A nanobody against an archaeal DUF1937 protein

The surface the nanobody covered on this archaeal DUF1937 family protein was a largely hydrophobic helical face, edged with charged residues and adjoining the target's C-terminal tail.

Target: MTTYADKLITEDILDRMEKKWPTIAGQSKSKKSKSKIEYLAIPYMHENKFIMEFRAMVSDVISADLMKQGRLIYAPISACHHIAVKYGLPRDWEFWAAMDEEFIKACGKVLVITLKGWKESTGVTAEIKLAKKYGIPIEYIDPEPYIKL

Starting nanobody: EVQLVESGGGLVQPGGSLRLSCAASGRTSGISLMAWFRQAPGQEREFVAGINLILGDELYADSVRGRFTNSRDNSKNTLYLQMNSLRAEDTAVYYCAAIRAPVESIDEPGEILFYWGQGTLVTVSS

In silico complex, binder last:
Amino acid sequence: MTTYADKLITEDILDRMEKKWPTIAGQSKSKKSKSKIEYLAIPYMHENKFIMEFRAMVSDVISADLMKQGRLIYAPISACHHIAVKYGLPRDWEFWAAMDEEFIKACGKVLVITLKGWKESTGVTAEIKLAKKYGIPIEYIDPEPYIKL
Amino acid sequence: EVQLVESGGGLVQPGGSLRLSCAASGRTSGISLMAWFRQAPGQEREFVAGINLILGDELYADSVRGRFTNSRDNSKNTLYLQMNSLRAEDTAVYYCAAIRAPVESIDEPGEILFYWGQGTLVTVSS
């Protein structure tokens, strides 16, 4: 999302013209809003395939809980994990990046599930960078209330 | 609660076979993942084989692929591990594990629970 602040890349002349005609303060108040869809990012890839199944299940459970609250969730791991396992698709970020980037560009928020390993996750790290690149706000969600180990 | 009871371990010669059983009892609705782990003396517990009971996907560690096979009997809530072509390095205590996802109207939302069995010893020796 481009903000009014991003216009500072224009030349100094345009800035001076804006000062001559003060924009309506908070005309940004009639700003376009992003989609209400929230993109759920969770660490997924692991050398142990059972951990990947567990992580996909955590994605499912958290997504379902948020959906019951009326939130509009897109969870790429929940959407694609079974397909990738059953039909032998790659499960790394490099294979899925183009599709997931398009969803992040279109969403209104990225939810980062801070499940153990999330800081080291290539996918989560990339999703955070993309959210920042496109000006998408990030909310961090603690998965511990959902898990009894 | 869920109880897991393993059986079928024993002494077997290299190249032999064993079939392990894991019987689940108690509050078994919501069990969505079941797996076998093993622990050899002085080593950490490692994943062996598993199954996603909702999606049907079967999972195997590379060291056992082609030699071990999951199967199940849903009428008895029992997971089996058929172990063929056993090797000395397969010697370990084998543990059954289950992960239970919350069941609507029975459990609190969003609560995932882990359960472990007591283990069954498999010894592969000449």
């Amino acid at each position: 999302m481009t903000t009014y602040a991003d216009k500072l890349i224009t030349e100094d002349i345009l800035d001076r013209m804006e000062k001559k005609w003060p924009t309506i303060a908070g005309q940004s108040k009639s700003k376009k809003s992003k989609s209400k869809i929230e993109y759920l990012a969770i660490p997924y890839m692991h050398e142990n395939k059972f951990i990947m199944e567990f992580r996909a299940m955590v994605s499912d459970v958290i997504s379902a809980d948020l959906m019951k609250q009326g939130r509009l969730i897109y969870a790429p791991i929940s959407a694609c994990h079974h397909i990738a396992v059953k039909y032998g698709l790659p499960r790394d970020w490099e294979f899925w990046a183009a599709m997931d980037e398009e969803f992040i560009k279109a969403c209104g928020k990225v939810l980062v599930i801070t499940l153990k390993g999330w800081k080291e996750s290539t996918g989560v790290t990339a999703e955070i960078k993309l959210a920042k690149k496109y000006g998408i706000p990030i909310e961090y969600i603690d998965p511990e209330p959902y898990i009894k180990l | 609660e869920v109880q897991l009871v393993e059986s079928g371990g024993g002494l077997v010669q290299p190249g032999g076979s064993l079939r392990l059983s894991c019987a689940a009892s108690g509050r078994t609705s919501g069990i969505s993942l079941m797996a076998w782990f093993r622990q050899a003396p002085g080593q950490e517990r490692e994943f062996v084989a598993g199954i996603n009971l909702i999606l049907g996907d079967e999972l195997y560690a590379d060291s056992v692929r082609g030699r071990f096979t999951n199967s199940r009997d849903n009428s008895k809530n029992t997971l089996y591990l058929q172990m063929n072509s056993l090797r000395a390095e397969d010697t370990a205590v084998y543990y059954c594990a289950a992960i239970r996802a919350p069941v609507e109207s029975i459990d609190e939302p969003g609560e995932i629970l882990f359960y472990w069995g007591q283990g069954t010893l498999v010894t592969v020796s000449s």

The structures and binding effects here were computed, and would need experiments to confirm them. Numbering runs sequentially along each chain, without an antibody scheme.

At the start, the binder's CDR1 and framework surrounded target F50, while CDR2 lay near target E53, H82 and V85. CDR3 covered the target's F54, M57, V58 and V61 and made backbone hydrogen bonds to Y146 and K148 in its tail. Each step mutated the binder and was compared with the parent, the best design up to then.

The first step, L113P+F114L in CDR3, gave a binder predicted to be far looser than the parent. L113 had rested against target K148, while F114 met target F54 and L149 and hydrogen-bonded to the K148 backbone. The variant could not be placed reliably. Proline may have distorted this backbone pairing, or leucine may have been a poor substitute for the ring.

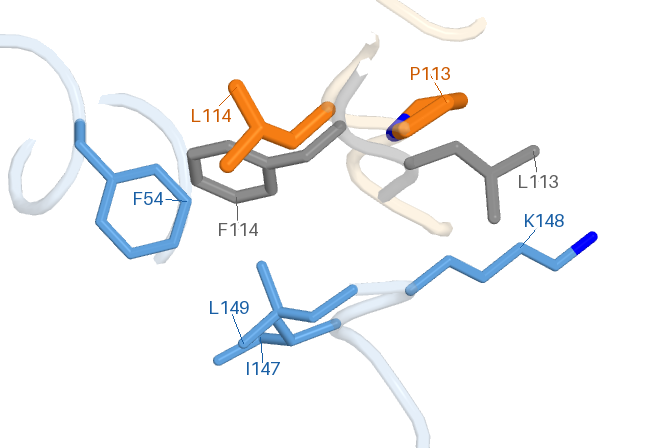
L113P+F114L near target F54, K148 and L149, with old side chains gray, new ones orange and target residues blue. The close-ups each come from a single predicted structure, whose polar contacts are dashed; the text goes by what most predictions agree on, which may be fewer bonds.

The S32Y+I112M variant was modelled to engage the target less strongly than the parent. S32 in CDR1 had only grazed target M57, but I112 had nestled among target M57, V58, V61 and I147. Again the placement was uncertain, so blaming a bulky tyrosine or a flexible methionine would be guesswork.

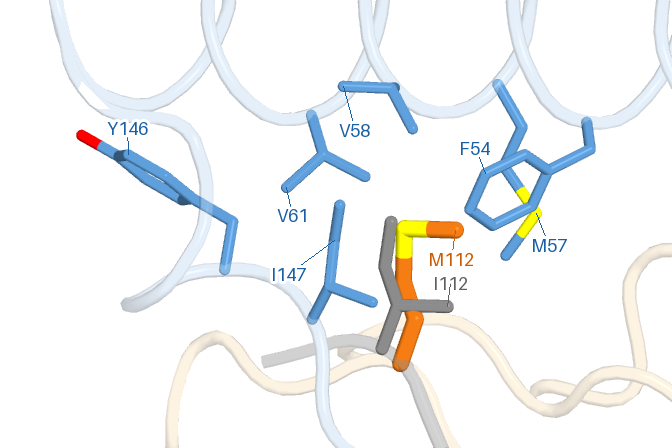
I112M beside target M57, V58, V61 and I147.

I read L55I+F114Y as a predicted loss for binding. Position 55 in CDR2 still met target H82, and tyrosine kept the contacts of F114. The contacts did not explain the loss, though a hydroxyl could be costly in such greasy surroundings.

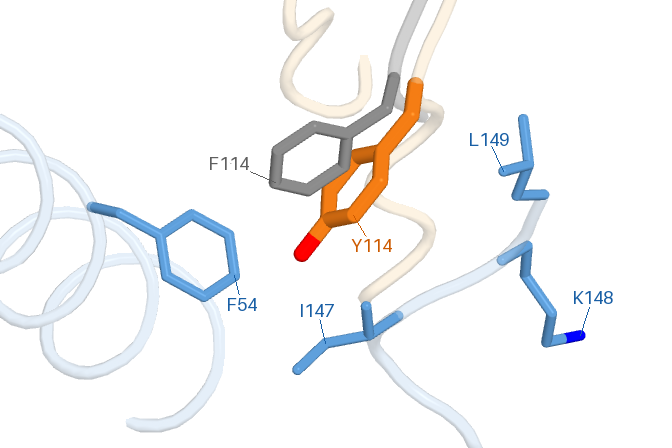
F114Y beside target F54, K148 and L149.

Per the model, I112T+L113Y probably impaired recognition severely. No dependable binding geometry emerged. Threonine put a smaller, polar group where isoleucine had filled the hydrophobic patch, a plausible cause, although tyrosine replacing the leucine beside target K148 could also have contributed.

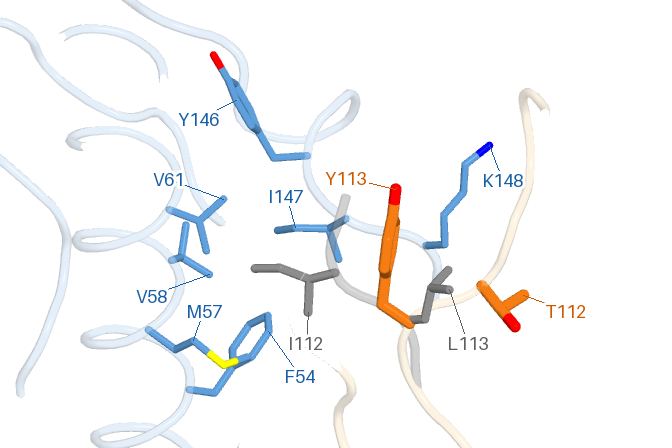
I112T+L113Y laid onto the earlier design's pose, with target M57, V58, V61 and K148.

I99V+I112V, both in CDR3, was predicted to make binding weaker. V99 kept target F54 and M57 but lost F50. V112 retained its backbone bonds and picked up target F54, yet lost V58 and I147. The shorter side chains probably left the surface less well filled.

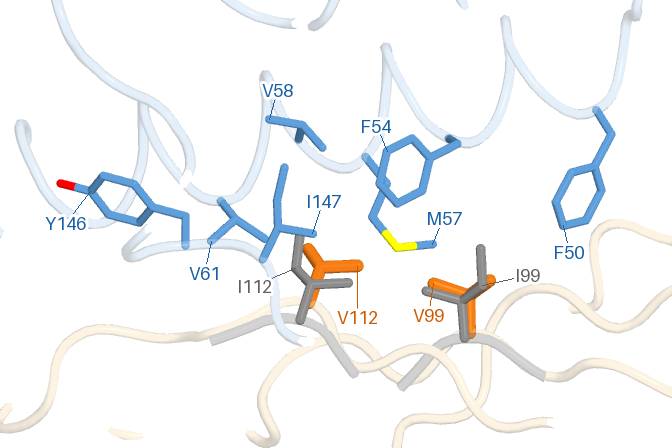
I99V+I112V with target F50, F54, M57, V58 and I147.

E111I+L113I came out as a stronger predicted binder and became the parent. E111 had lain against target K148, whereas I111 turned to Y146 and I147 of the tail. I113 stayed on K148, and binder I112 gained target F54. Branched hydrophobic residues favor an extended backbone and may have suited the pairing with the tail, though their separate shares were unknown.

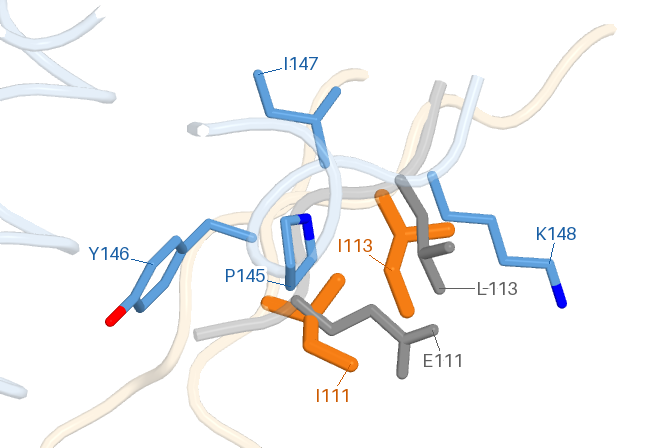
E111I+L113I along target Y146, I147 and K148.

With L55M+L59V in CDR2, binding was expected to be on par with the parent, which stayed. Methionine still reached target H82, and valine still touched target K49 and F50. These peripheral sites seemed to tolerate this exchange of one nonpolar residue for another.

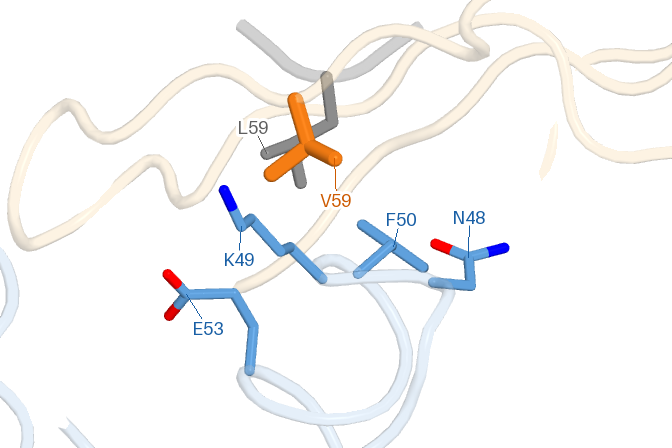
L59V next to target K49, F50 and E53.

The N52L+G110D variant engaged the target about as strongly as the parent in the calculation, and was not kept. In CDR2, L52 still touched target E53 but gave up the asparagine's hydrogen bond. In CDR3, where glycine had scarcely met the target, D110 formed a salt bridge with K68 but also approached the like-charged D65. Gains and costs may have cancelled.

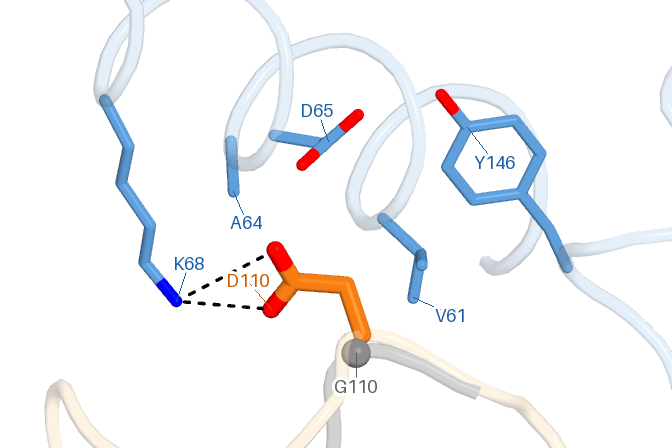
G110D near target V61, D65 and K68.

To my eye, N52D+L55T was a loss for predicted binding. D52 traded the hydrogen bond to target E53 for a neighboring negative charge, and T55 left target H82, merely brushing V85. Since leucine at 52 had been tolerated, repulsion or the lost H82 contact seemed likelier causes than the missing bond.

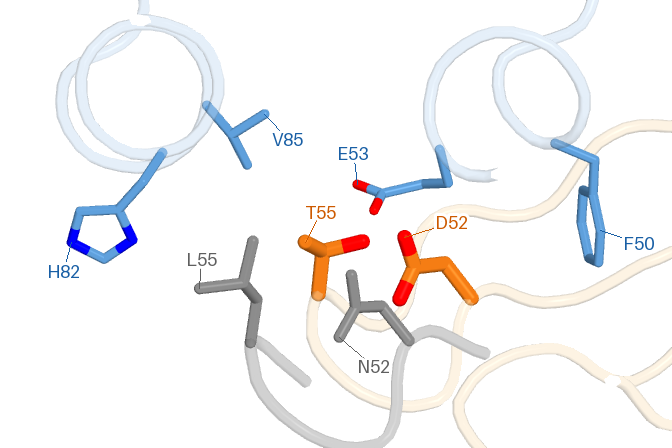
N52D+L55T with target E53, H82 and V85.

According to the model, G50D+L55D probably impaired recognition. Binder G50 in CDR2 had made no lasting contact, while D50 brought another acid close to target E53, and the hydrogen bond from binder N52 disappeared. D55 hardly reached target H82. Repulsion and poorer nonpolar contact were again plausible.

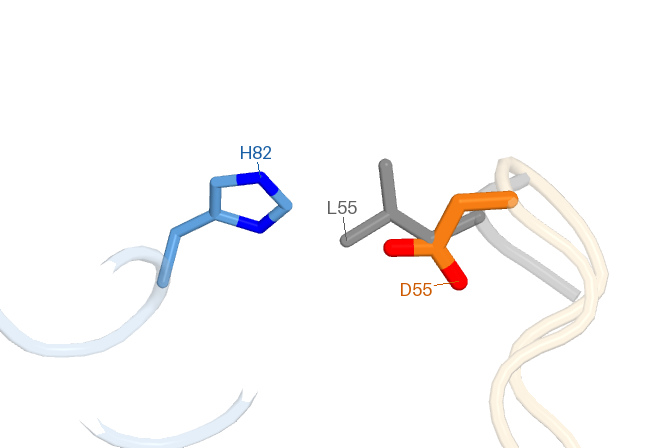
L55D beside target H82, with the old binder laid onto the new pose.

A101V+G110P in CDR3 made binding stronger on this prediction, and both mutations were carried forward. A101 had touched target M57, whereas V101 met V61, which binder P102 released. P110 settled against target V61 and D65, and binder E108 gained a backbone hydrogen bond to target K68. Proline may have stiffened the loop in a useful shape while both residues added nonpolar surface.

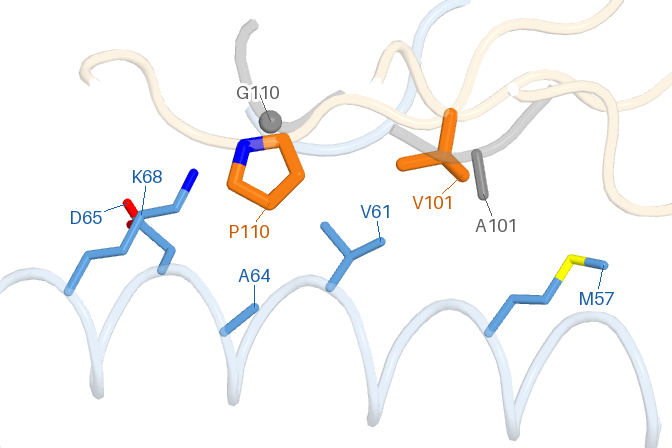
A101V+G110P near target M57, V61, D65 and K68.

S32G+I99Y was a weaker binder than this parent in the model. Glycine gave up a faint contact with target M57. Y99 kept target F50 and M57 and added F54, but binder F114 lost its hold on F54, as though the larger ring had displaced it.

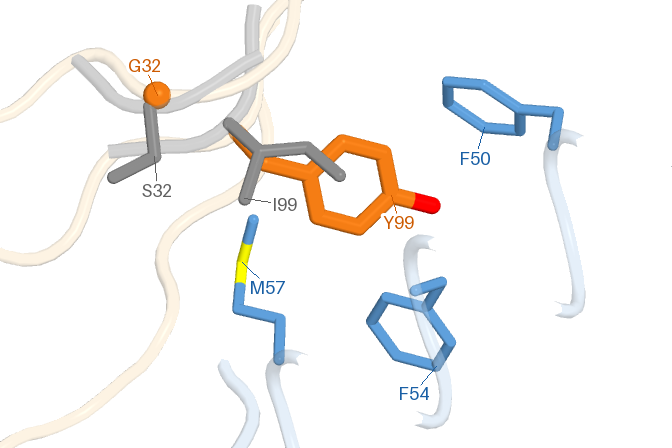
S32G+I99Y with target F50, F54 and M57.

I99Y+I106P also gave a binder computed to be looser than the parent. Position 106 in CDR3 only skimmed target K68 before and after. Y99 again gained target F54 as F114 lost it, which pointed toward the tyrosine without isolating it.

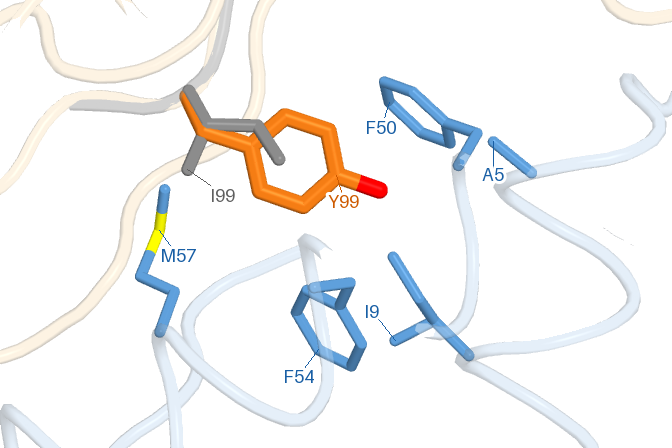
I99Y near target F50, F54 and M57, with the old binder laid onto the new pose.

The E108L+I112L variant was predicted to engage the target more strongly and became the parent. L108 kept the backbone bond to target K68. L112 touched target F54, M57, V58 and V61 and paired with the tail just as isoleucine had. The contacts left the gain unexplained, though leucine's shape may have fitted the patch better.

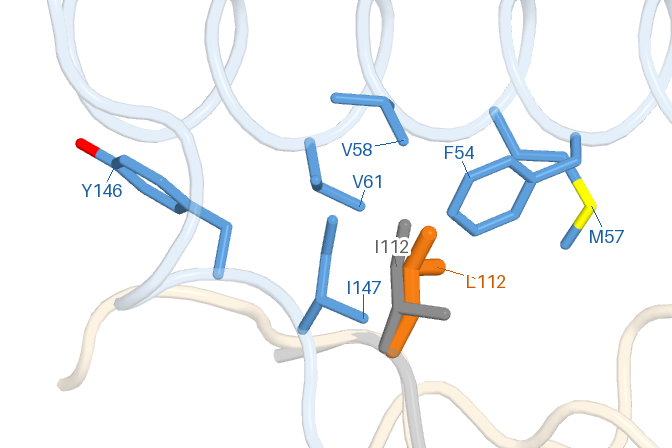
I112L among target F54, M57, V58 and V61.

I took I99Y+L112I to be a large predicted loss for binding. Restoring isoleucine changed none of the partners of 112, but Y99 once more took target F54 from F114. The binder's framework D62 also lost a salt bridge to target K49. Crowding at 99 may have compounded a poorer fit at 112.

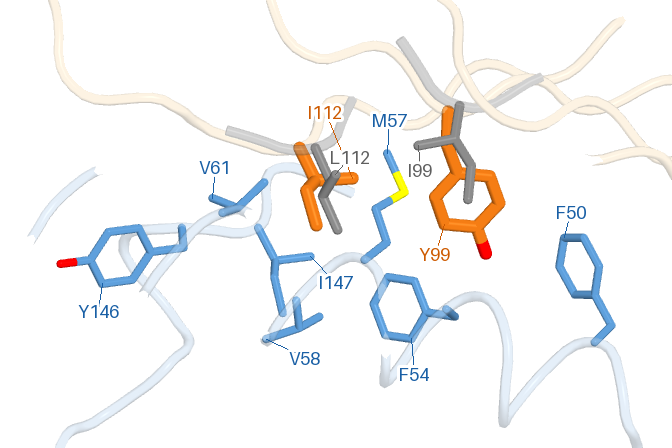
I99Y+L112I with target F50, F54, M57 and V61.

In the model, L53V+L112I probably impaired recognition. Position 53 in CDR2 had no persistent target contact with either residue. I112 kept the leucine's partners, while binder L108 lost its backbone bond to target K68. This supported a preference for leucine at 112, although an indirect effect of V53 remained possible.

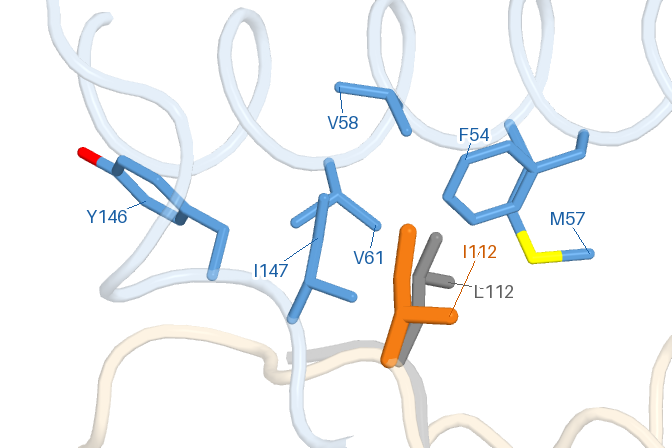
L112I among target F54, M57, V58 and V61.

The best design overall was therefore the E108L+I112L parent, carrying A101V+E108L+G110P+E111I+I112L+L113I relative to the start, all in CDR3. It was predicted to bind far better than the starting nanobody, with a confidently modelled interface.

Final nanobody: EVQLVESGGGLVQPGGSLRLSCAASGRTSGISLMAWFRQAPGQEREFVAGINLILGDELYADSVRGRFTNSRDNSKNTLYLQMNSLRAEDTAVYYCAAIRVPVESIDLPPILIFYWGQGTLVTVSS

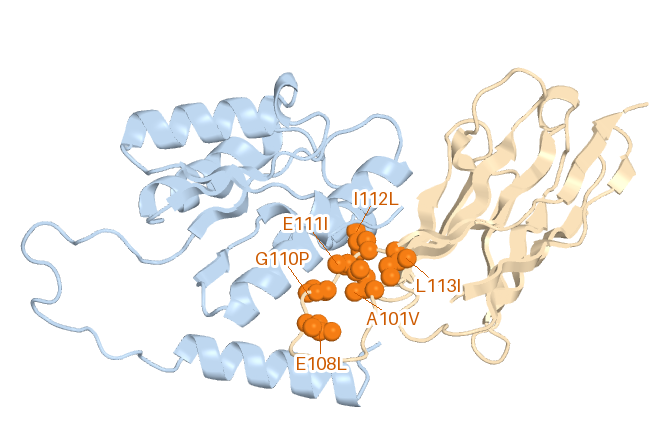
The final complex, with the target pale blue, the binder pale orange and side chains that differ from the start as orange spheres.

The predictions favored a hydrophobic CDR3 that covered the target's helix while pairing with the backbone of its tail. Binder 112 carried both jobs, and the best design had leucine there against target F54, M57, V58 and V61. Isoleucines at 111 and 113 suited target Y146 and K148, and phenylalanine at 114 suited F54 and L149. Valine at 101 and proline at 110 together covered target V61. Binder I99 stayed on target F50 and M57, with L33, F37 and F47 also enclosing F50, while leucine or methionine at 55 served for target H82.

Although mutations always came in pairs, the predictions argued against tyrosine or valine at 99, smaller or polar residues at 112, proline or tyrosine at 113, short polar residues at 55, and additional acids facing target E53.